Target: PH domain-containing protein from *Hirschia* (possibly one domain of it): MPKADMELDRWLKGLTQIIGEVLWRDWDPMDINEDPTSIDVYDPLVPGILRLLLNDAEPSEVADHLWKLEEEDLKLSVSQADTVDAANMLVNETHIYMDEHPQPNTYK
Starting binder: SRRRRRFRRRLRVRLRQLSPAARRGEFWVSIMPHLYRHVRRQVEEDGELSEEQKERLLELADKFRDIAENGGSLEEVLELLDEVDEATQ

Structure prediction before any mutation:
């Protein structure tokens, strides 16, 4: 396999893991995170959020996405403040990751 | 225990409210391995369970694992959660 593709794949997996952990730790609309073995339950939701973050979504755009998941798919009534806090954490953790791990081979 | 029963009751409510689109997706299936582990942990840790209760709970735990591996319906999961609560009474 090309070395550049492997580096990008590893970089994407690292960010994917961070997003999943934030969703579990800081968002958790199903109220399941008291048990650490549930850490991966939100992994199916990560690709949509990863796409937003890779496209430089602002915290409000991430919050809108999370709110749609809560209202339309999960049918939950949650505090908008909690949703905004989770969105801010997603953006902040992504910025920290990108500062520490520049995206490989980006063809700017 | 009462904490475990509360957890299952909260989860049951949230699962019942999933939209038709979410019911057809894979998100709720990802919870099934956790439910398998949750029930087995109660069998291991709850000293108040009779041998008959333990056998029933292990049978129910295996059904969550089967759904995780082979698929199933959300209605089946909701029934299993009720059966777990009944088995612990």
């Amino acid at each position: 396999m090309p070395k550049a593709d492997m580096e990008l794949d590893r970089w994407l997996k690292g960010l994917t893991q961070i997003i999943g952990e934030v969703l579990w730790r800081d968002w958790d609309p199903m109220d399941i995170n008291e048990d650490p073995t549930s850490i991966d339950v939100y992994d199916p939701l990560v690709p949509g959020i990863l796409r937003l973050l890779l496209n430089d979504a602002e915290p409000s755009e991430v919050a809108d996405h999370l709110w749609k998941l809560e209202e339309e798919d999960l049918k939950l009534s949650v505090s908008q403040a909690d949703t905004v806090d989770a969105a801010n954490m997603l953006v902040n953790e992504t910025h920290i990751y990108m500062d520490e791990h520049p995206q490989p081979n980006t063809y700017k | 225990s009462r904490r475990r029963r509360r957890f299952r009751r909260r989860l049951r409510v949230r699962l019942r409210q999933l939209s038709p689109a979410a019911r057809r997706g894979e998100f709720w299936v990802s919870i099934m391995p956790h439910l398998y582990r949750h029930v087995r942990r109660q069998v291991e840790e709850d000293g108040e369970l009779s041998e008959e209760q333990k056998e029933r709970l292990l049978e129910l735990a295996d059904k969550f694992r089967d759904i995780a591996e082979n698929g199933g319906s959300l209605e089946e999961v909701l029934e299993l959660l009720d059966e777990v609560d009944e088995a612990t009474q």

Every structure and every change in binding described here comes from computer prediction; none has been tested at the bench.

## Trial 1: L18F/R37K

The parent, meaning the best design so far, is for now the starting binder. Its Leu18, in a loop, packs against the target's Leu74. Arg37, in helix 3, hydrogen-bonds through its side chain to both the backbone and the side chain of the target's Thr37. The replacements are phenylalanine at 18 and lysine at 37.

The double variant is predicted to bind worse, so the parent stays. The model cannot place it reliably on the target, which leaves no new contacts to read. One possible reason is that lysine keeps arginine's positive charge but lacks its broad hydrogen-bonding head. The larger Phe18 may also contribute, and the pair doesn't separate the two.

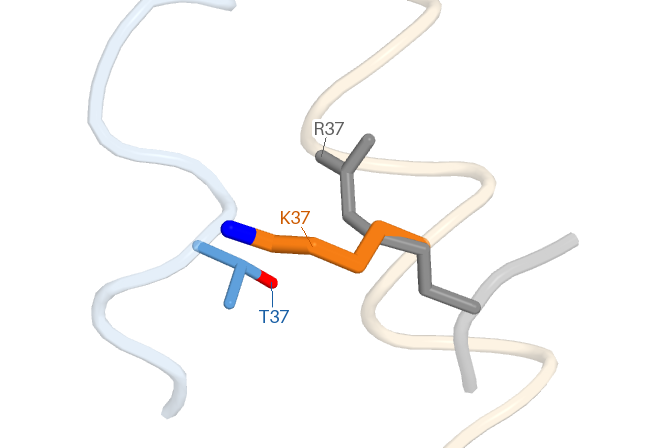
R37K laid onto the earlier design's pose: old arginine in gray, new lysine in orange, the target's Thr37 in blue. Throughout, dashed lines are the polar contacts of just the one model drawn; the text goes by what most predictions agree on, which may be fewer bonds.

## Trial 2: R14K/S19E

Arg14, in helix 1, hydrogen-bonds through its side chain to the backbone of the target's Pro29 and packs on Met30 and Leu76. Ser19, in the loop after that helix, hydrogen-bonds through its side chain to the backbone of the target's Glu72, pairs backbone to backbone with Asp73, and packs on Asp73 as well. Lysine replaces the arginine and glutamate replaces the serine.

Together they are predicted to diminish binding, and neither is kept. Again the variant has no dependable placement. Glu19 would bring a negative charge close to the target's own Glu72 and Asp73, so repulsion is a plausible cause, though R14K could share the blame.

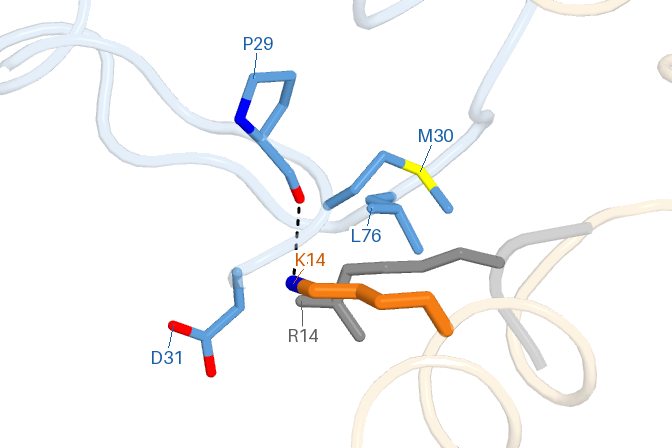
R14K, with the target's Pro29, Met30, Asp31 and Leu76.

## Trial 3: I31Y/R37N

Ile31, in helix 3, packs on the target's Val41, and Arg37 holds the target's Thr37 as before. Here Ile31 becomes tyrosine and Arg37 becomes asparagine.

This variant too is predicted to bind worse than the parent, which remains the starting design. How it would sit on the target is unclear. Asparagine is shorter than arginine and carries no charge, so it probably cannot do the same job at Thr37. What Tyr31 does by itself remains unknown.

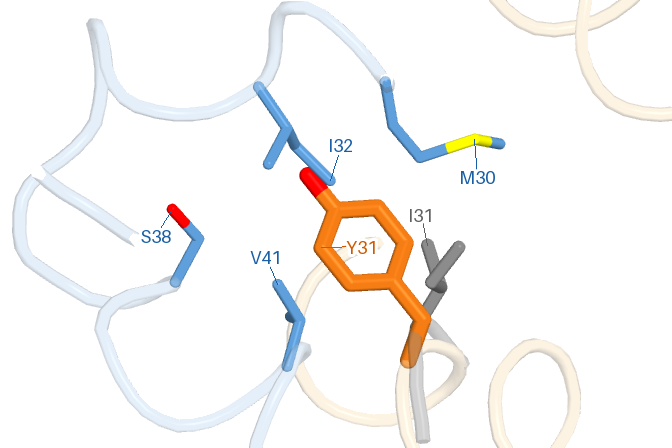
I31Y laid onto the earlier design's pose, with the target's Met30, Ile32, Ser38 and Val41.

## Trial 4: S30E

A single replacement this time. Ser30, in helix 3, is a small residue whose side chain hydrogen-bonds to the backbone of the target's Val41, while it packs on Val41 and Pro44. Glutamate takes its place.

Binding is predicted to be worse, and because nothing else changed, the loss belongs to S30E. The new contacts can't be read with confidence. A likely reason is that glutamate is larger and charged, a poor match for the nonpolar side chains of Val41 and Pro44.

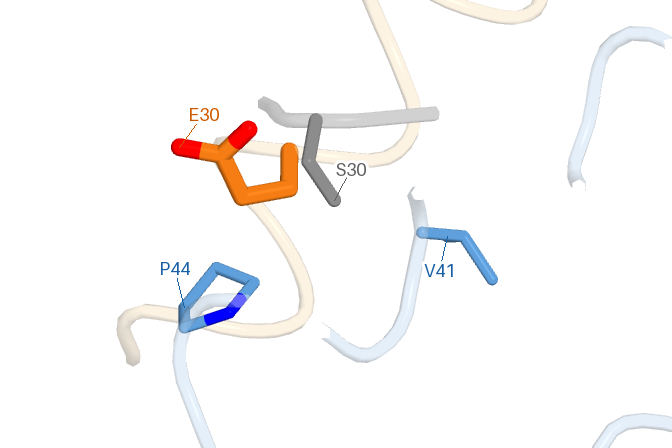
S30E, with the target's Val41 and Pro44.

## Trial 5: Q17Y

Gln17 sits near the end of helix 1, at the rim of the interface, where it only grazes the target's Leu74, Lys75 and Leu76. Tyrosine, bulkier and aromatic, replaces it.

The model predicts weaker binding, and the parent is unchanged. This is another lone replacement, so the result is Q17Y's own. With no trustworthy placement the contacts don't explain it; the added bulk may simply be hard to fit.

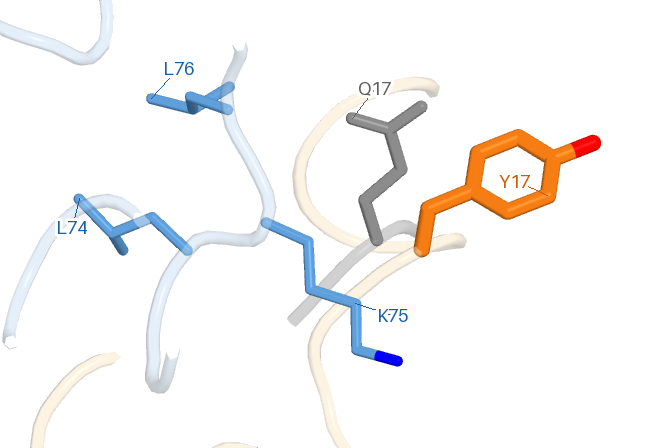
Q17Y, with the target's Leu74, Lys75 and Leu76.

## Trial 6: L18N/S19V

Two neighbors in the loop change together, and their characters swap: nonpolar Leu18, which packs on the target's Leu74, becomes polar asparagine, while polar Ser19, bound to the backbone at Glu72 and Asp73, becomes nonpolar valine.

The swap is predicted to diminish binding, so both original residues stay. No reliable new contacts emerge. Each replacement probably mismatches its surroundings: asparagine offers Leu74 little nonpolar surface, and valine's side chain cannot hydrogen-bond.

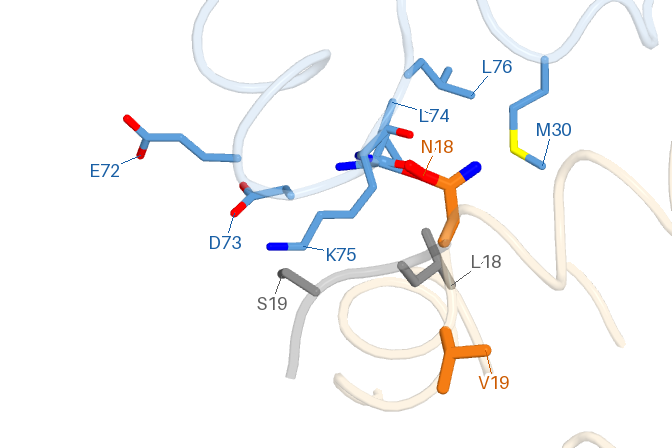
L18N and S19V, with the target's Met30, Glu72, Asp73, Leu74, Lys75 and Leu76.

## Trial 7: L18N/A22L

L18N returns with a different partner. Leu18 still packs on the target's Leu74, and Ala22, a small residue in helix 2, packs on Asp73. Leucine replaces the alanine.

Once more the prediction is worse binding, and the parent carries on. The variant's position on the target is uncertain. Polar Asn18 facing Leu74 is a reasonable suspect, having now fared badly with two different partners, but it has not been tried alone, and the larger Leu22 may matter too.

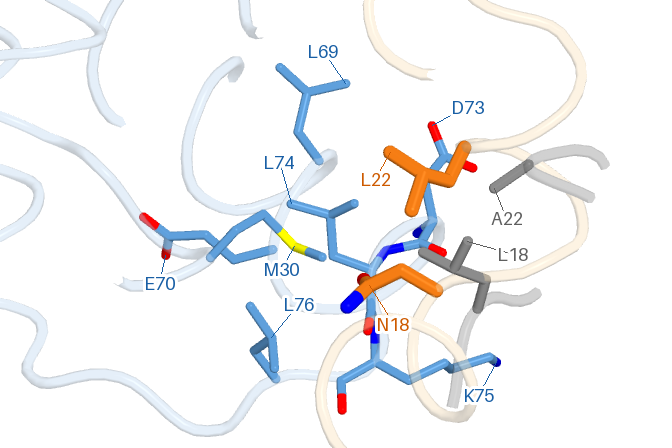
L18N and A22L laid onto the earlier design's pose, with the target's Met30, Leu69, Glu70, Asp73, Leu74, Lys75 and Leu76.

## Trial 8: R24E/H34F

Arg24, in helix 2, has no steady contact with the target. His34, in helix 3, packs on the target's Ile32, Asp35 and Ser38. The first becomes glutamate, the second phenylalanine.

This pair is predicted to bind far better, and both replacements go into the new parent. Phe34 keeps all of histidine's contacts and adds Thr37 and Val41. Elsewhere, the binder's Phe7 now reaches the target's Glu34, and Leu11 packs on Ile32. Phenylalanine's larger nonpolar surface fits this pattern, while Glu24 still touches nothing. Even so, the two were not tested apart, so their shares are unresolved.

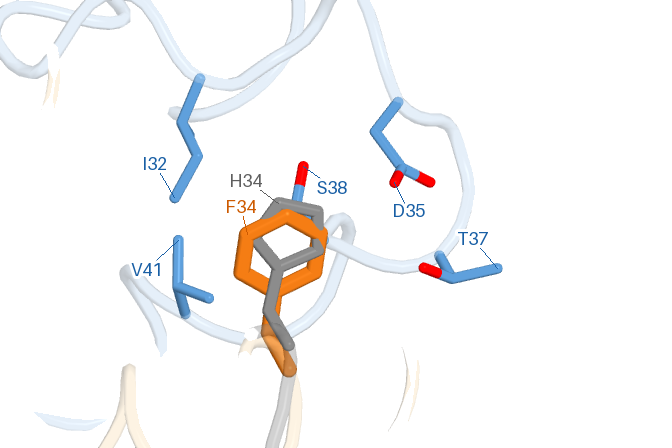
H34F, with the target's Ile32, Asp35, Thr37, Ser38 and Val41.

## Trial 9: R14F/F27E

Arg14 is still bonded to the backbone of the target's Pro29 and packed on Met30 and Leu76. Phe27, in helix 3, lies among the target's Met30, Tyr42, Leu45 and Leu74. Phenylalanine replaces the arginine, and glutamate replaces the phenylalanine.

The variant is predicted to bind far worse, and the parent from trial 8 holds. Its placement is too uncertain to show what either new side chain touches. Glu27 would set a negative charge among mostly nonpolar residues, which probably costs a good deal, although R14F may add to the loss.

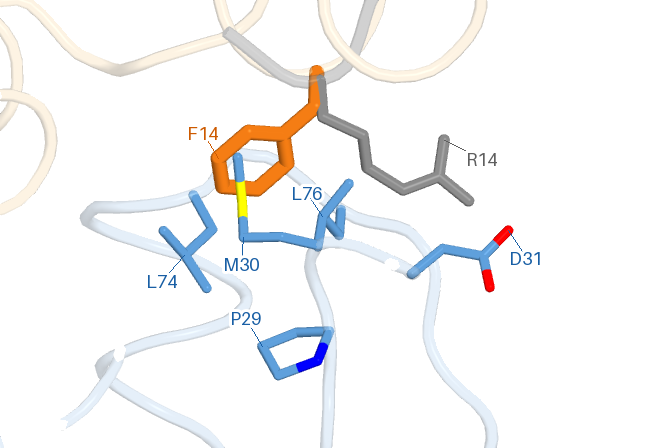
R14F laid onto the earlier design's pose, with the target's Pro29, Met30, Asp31, Leu74 and Leu76.

## Trial 10: R14K/S30V

Both positions have side chains that hydrogen-bond to target backbone: Arg14 to Pro29, and Ser30 to Val41. Ser30 also packs on Pro44. The replacements are lysine and valine.

Binding is predicted to be worse, and the parent keeps both residues. This time the contacts are legible. Lys14 packs on the target's Met30 and Asp31, and Val30 on Pro44 and Leu45, but both hydrogen bonds are gone. The binder's Glu26 gains contacts with Leu45 and Leu69 and a bond from its backbone to Asp73, while Phe7 loses Glu34, Leu11 loses Ile32 and Leu18 loses Leu74. The missing hydrogen bonds probably contribute to the result.

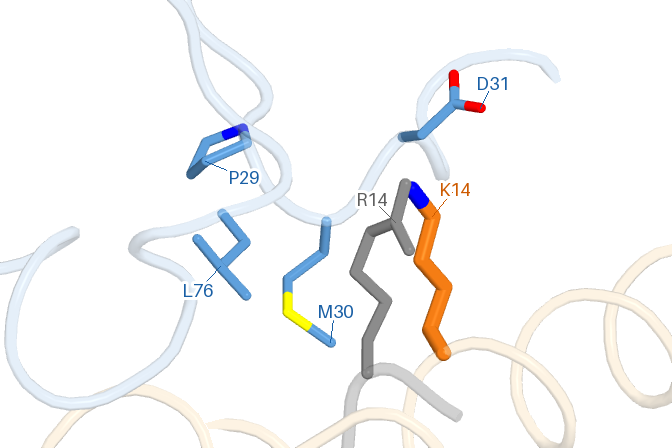
R14K, with the target's Pro29, Met30, Asp31 and Leu76.

## Trial 11: L18Q/I31V

Leu18 packs on the target's Leu74, and Ile31 on Val41. Glutamine replaces the leucine, and valine, slightly smaller but just as nonpolar, replaces the isoleucine.

Predicted binding is far worse, so neither is adopted. No new contacts can be trusted. Gln18, like the asparagine tried earlier, puts a polar group against Leu74, which may be the problem; I31V can't be cleared, since the two came together.

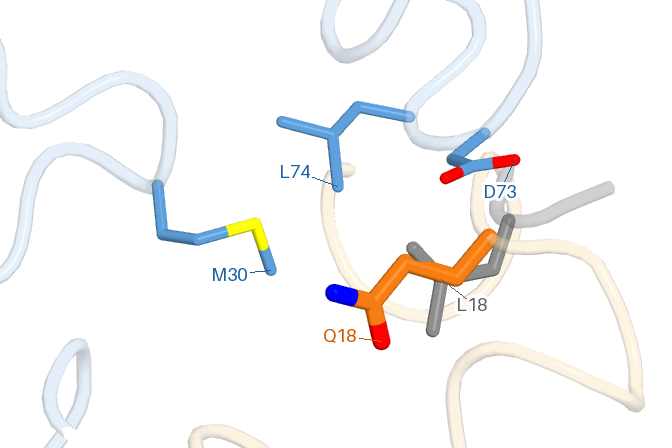
L18Q laid onto the earlier design's pose, with the target's Met30, Asp73 and Leu74.

## Trial 12: A22K/H38R

Ala22 packs on the target's Asp73. His38, in helix 3, makes only slight contact with Asp35. Lysine and arginine replace them, each adding positive charge near an acidic target residue.

The pair is predicted to diminish binding sharply, and the parent is retained. Charge attraction alone would have favored both, and without a dependable placement the contacts can't account for the result. Added bulk at position 22 is one possibility, as leucine fared poorly there too.

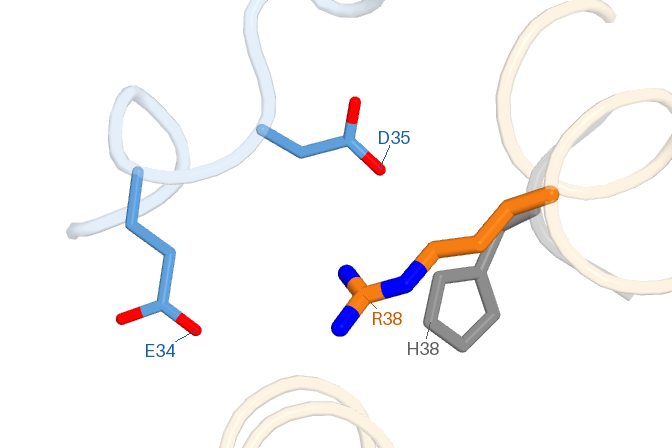
H38R laid onto the earlier design's pose, with the target's Glu34 and Asp35.

## Trial 13: L11R/I31A

Leu11, in helix 1, packs on the target's Ile32, and Ile31 packs on Val41. Arginine replaces the leucine, and alanine the isoleucine.

The model again predicts far worse binding, leaving the parent as it was. No confident contacts replace the old ones. Both replacements remove nonpolar surface that faced nonpolar target residues, a likely source of the loss, though not one that can be divided between them.

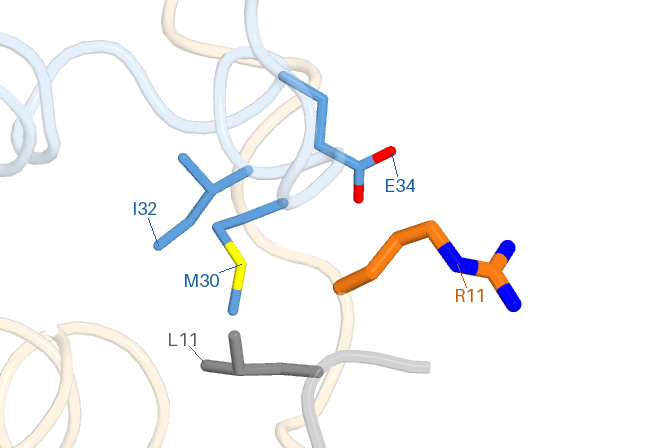
L11R laid onto the earlier design's pose, with the target's Met30, Ile32 and Glu34.

## Trial 14: V13P/M32Q

Val13, in helix 1, and Met32, in helix 3, have no steady contact with the target. Proline replaces the valine and glutamine the methionine.

This variant is predicted to bind better, and both replacements join the parent. Neither new residue touches the target, but the interface shifts around them. Glu26 now packs on Pro44, and Phe27 and Ser30 on Val41; in exchange, Leu11 and Phe34 lose Ile32, and Phe27 loses Leu45. This mix of gains and losses doesn't explain the improvement, nor does it show which replacement matters.

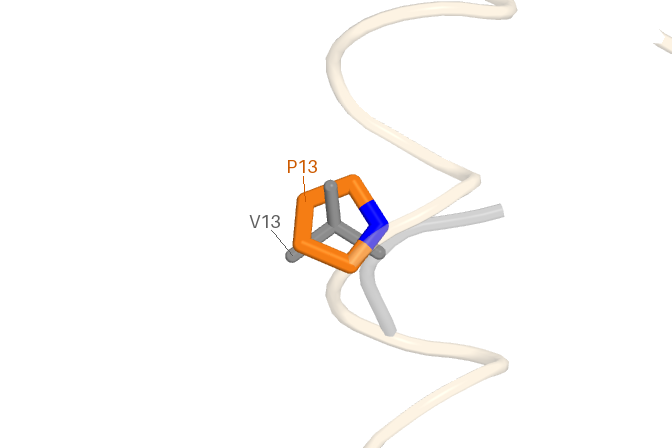
V13P, at a site with no target residue close enough to be drawn.

## Trial 15: S30H/R41F

Ser30 hydrogen-bonds to the backbone of the target's Val41 and packs on Val41 and Pro44. Arg41, in helix 3, forms a salt bridge with Asp35 and packs on Pro36. Histidine and phenylalanine replace them.

Worse binding is predicted, and the parent keeps its serine and arginine. His30 packs only on Pro44, while Phe41 packs on Pro36 and Thr37. Arg14 gains a hydrogen bond to the backbone of Met30. Uncharged phenylalanine cannot form the salt bridge with Asp35, and that loss, along with Ser30's hydrogen bond, probably outweighs the gains.

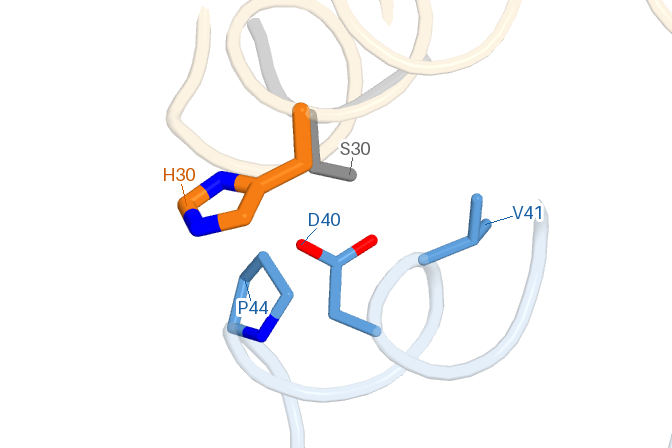
S30H, with the target's Asp40, Val41 and Pro44.

## Trial 16: P33R

Pro33 lies within helix 3 but makes no steady contact with the target. Arginine replaces it, alone.

The replacement is predicted to boost binding, and it is carried forward. Arg33 doesn't touch the target either, yet Phe27 regains Leu45 and Phe34 regains Ile32. Proline fits poorly inside a helix, so arginine may steady the helix that carries both phenylalanines.

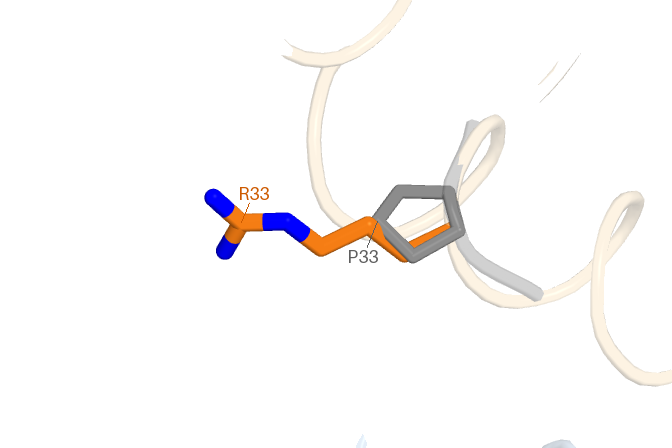
P33R, at a site with no target residue close enough to be drawn.

## The best design

The best design overall is the one from trial 16: SRRRRRFRRRLRPRLRQLSPAAREGEFWVSIQRFLYRHVRRQVEEDGELSEEQKERLLELADKFRDIAENGGSLEEVLELLDEVDEATQ

It carries R24E, H34F, V13P, M32Q and P33R, and is predicted to bind far better than the starting binder.

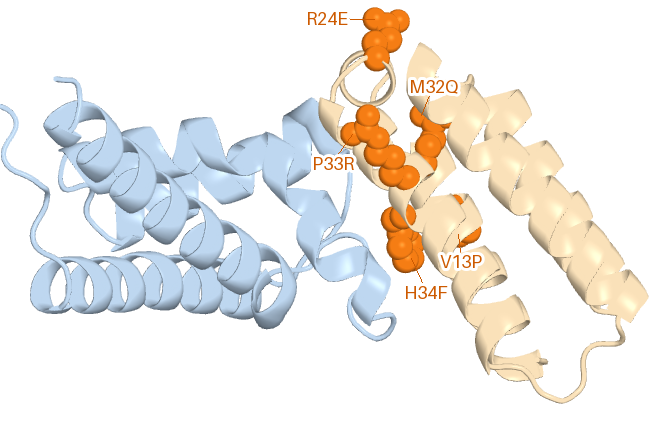
The whole final complex, target in pale blue and binder in pale orange, with the side chains that differ from the start as orange spheres.

## What this target wants from a binder

The predictions favor nonpolar side chains against the target's nonpolar patches. Phe27 is central, reaching Met30, Val41, Tyr42, Leu45 and Leu74. Phe7 and Phe34 cover Ile32, and Leu18 packs on Met30, Leu74 and Leu76. At position 18, asparagine, glutamine and even phenylalanine all fared worse, always in pairs, so leucine looks the safest choice.

Around this core, the target's acidic residues suit positive charge: Arg10 pairs with Asp31 and Glu34, Arg37 with Asp40, and Arg41 with Asp35. Arg14 hydrogen-bonds to the backbone of Pro29, and neither lysine nor phenylalanine replaced it successfully, though each was tried only in company. Charge alone is no guarantee, as A22K/H38R shows.

Small polar residues suit the tight spots. Ser30 hydrogen-bonds to the backbone of Val41, and glutamate there is unfavorable by itself; Ser19 bonds with Asp73. Bulk at position 17 is also best avoided, at least as tyrosine.

Finally, residues that never touch the target can still matter. P33R shows this on its own, while the shares of V13P, M32Q and R24E remain open.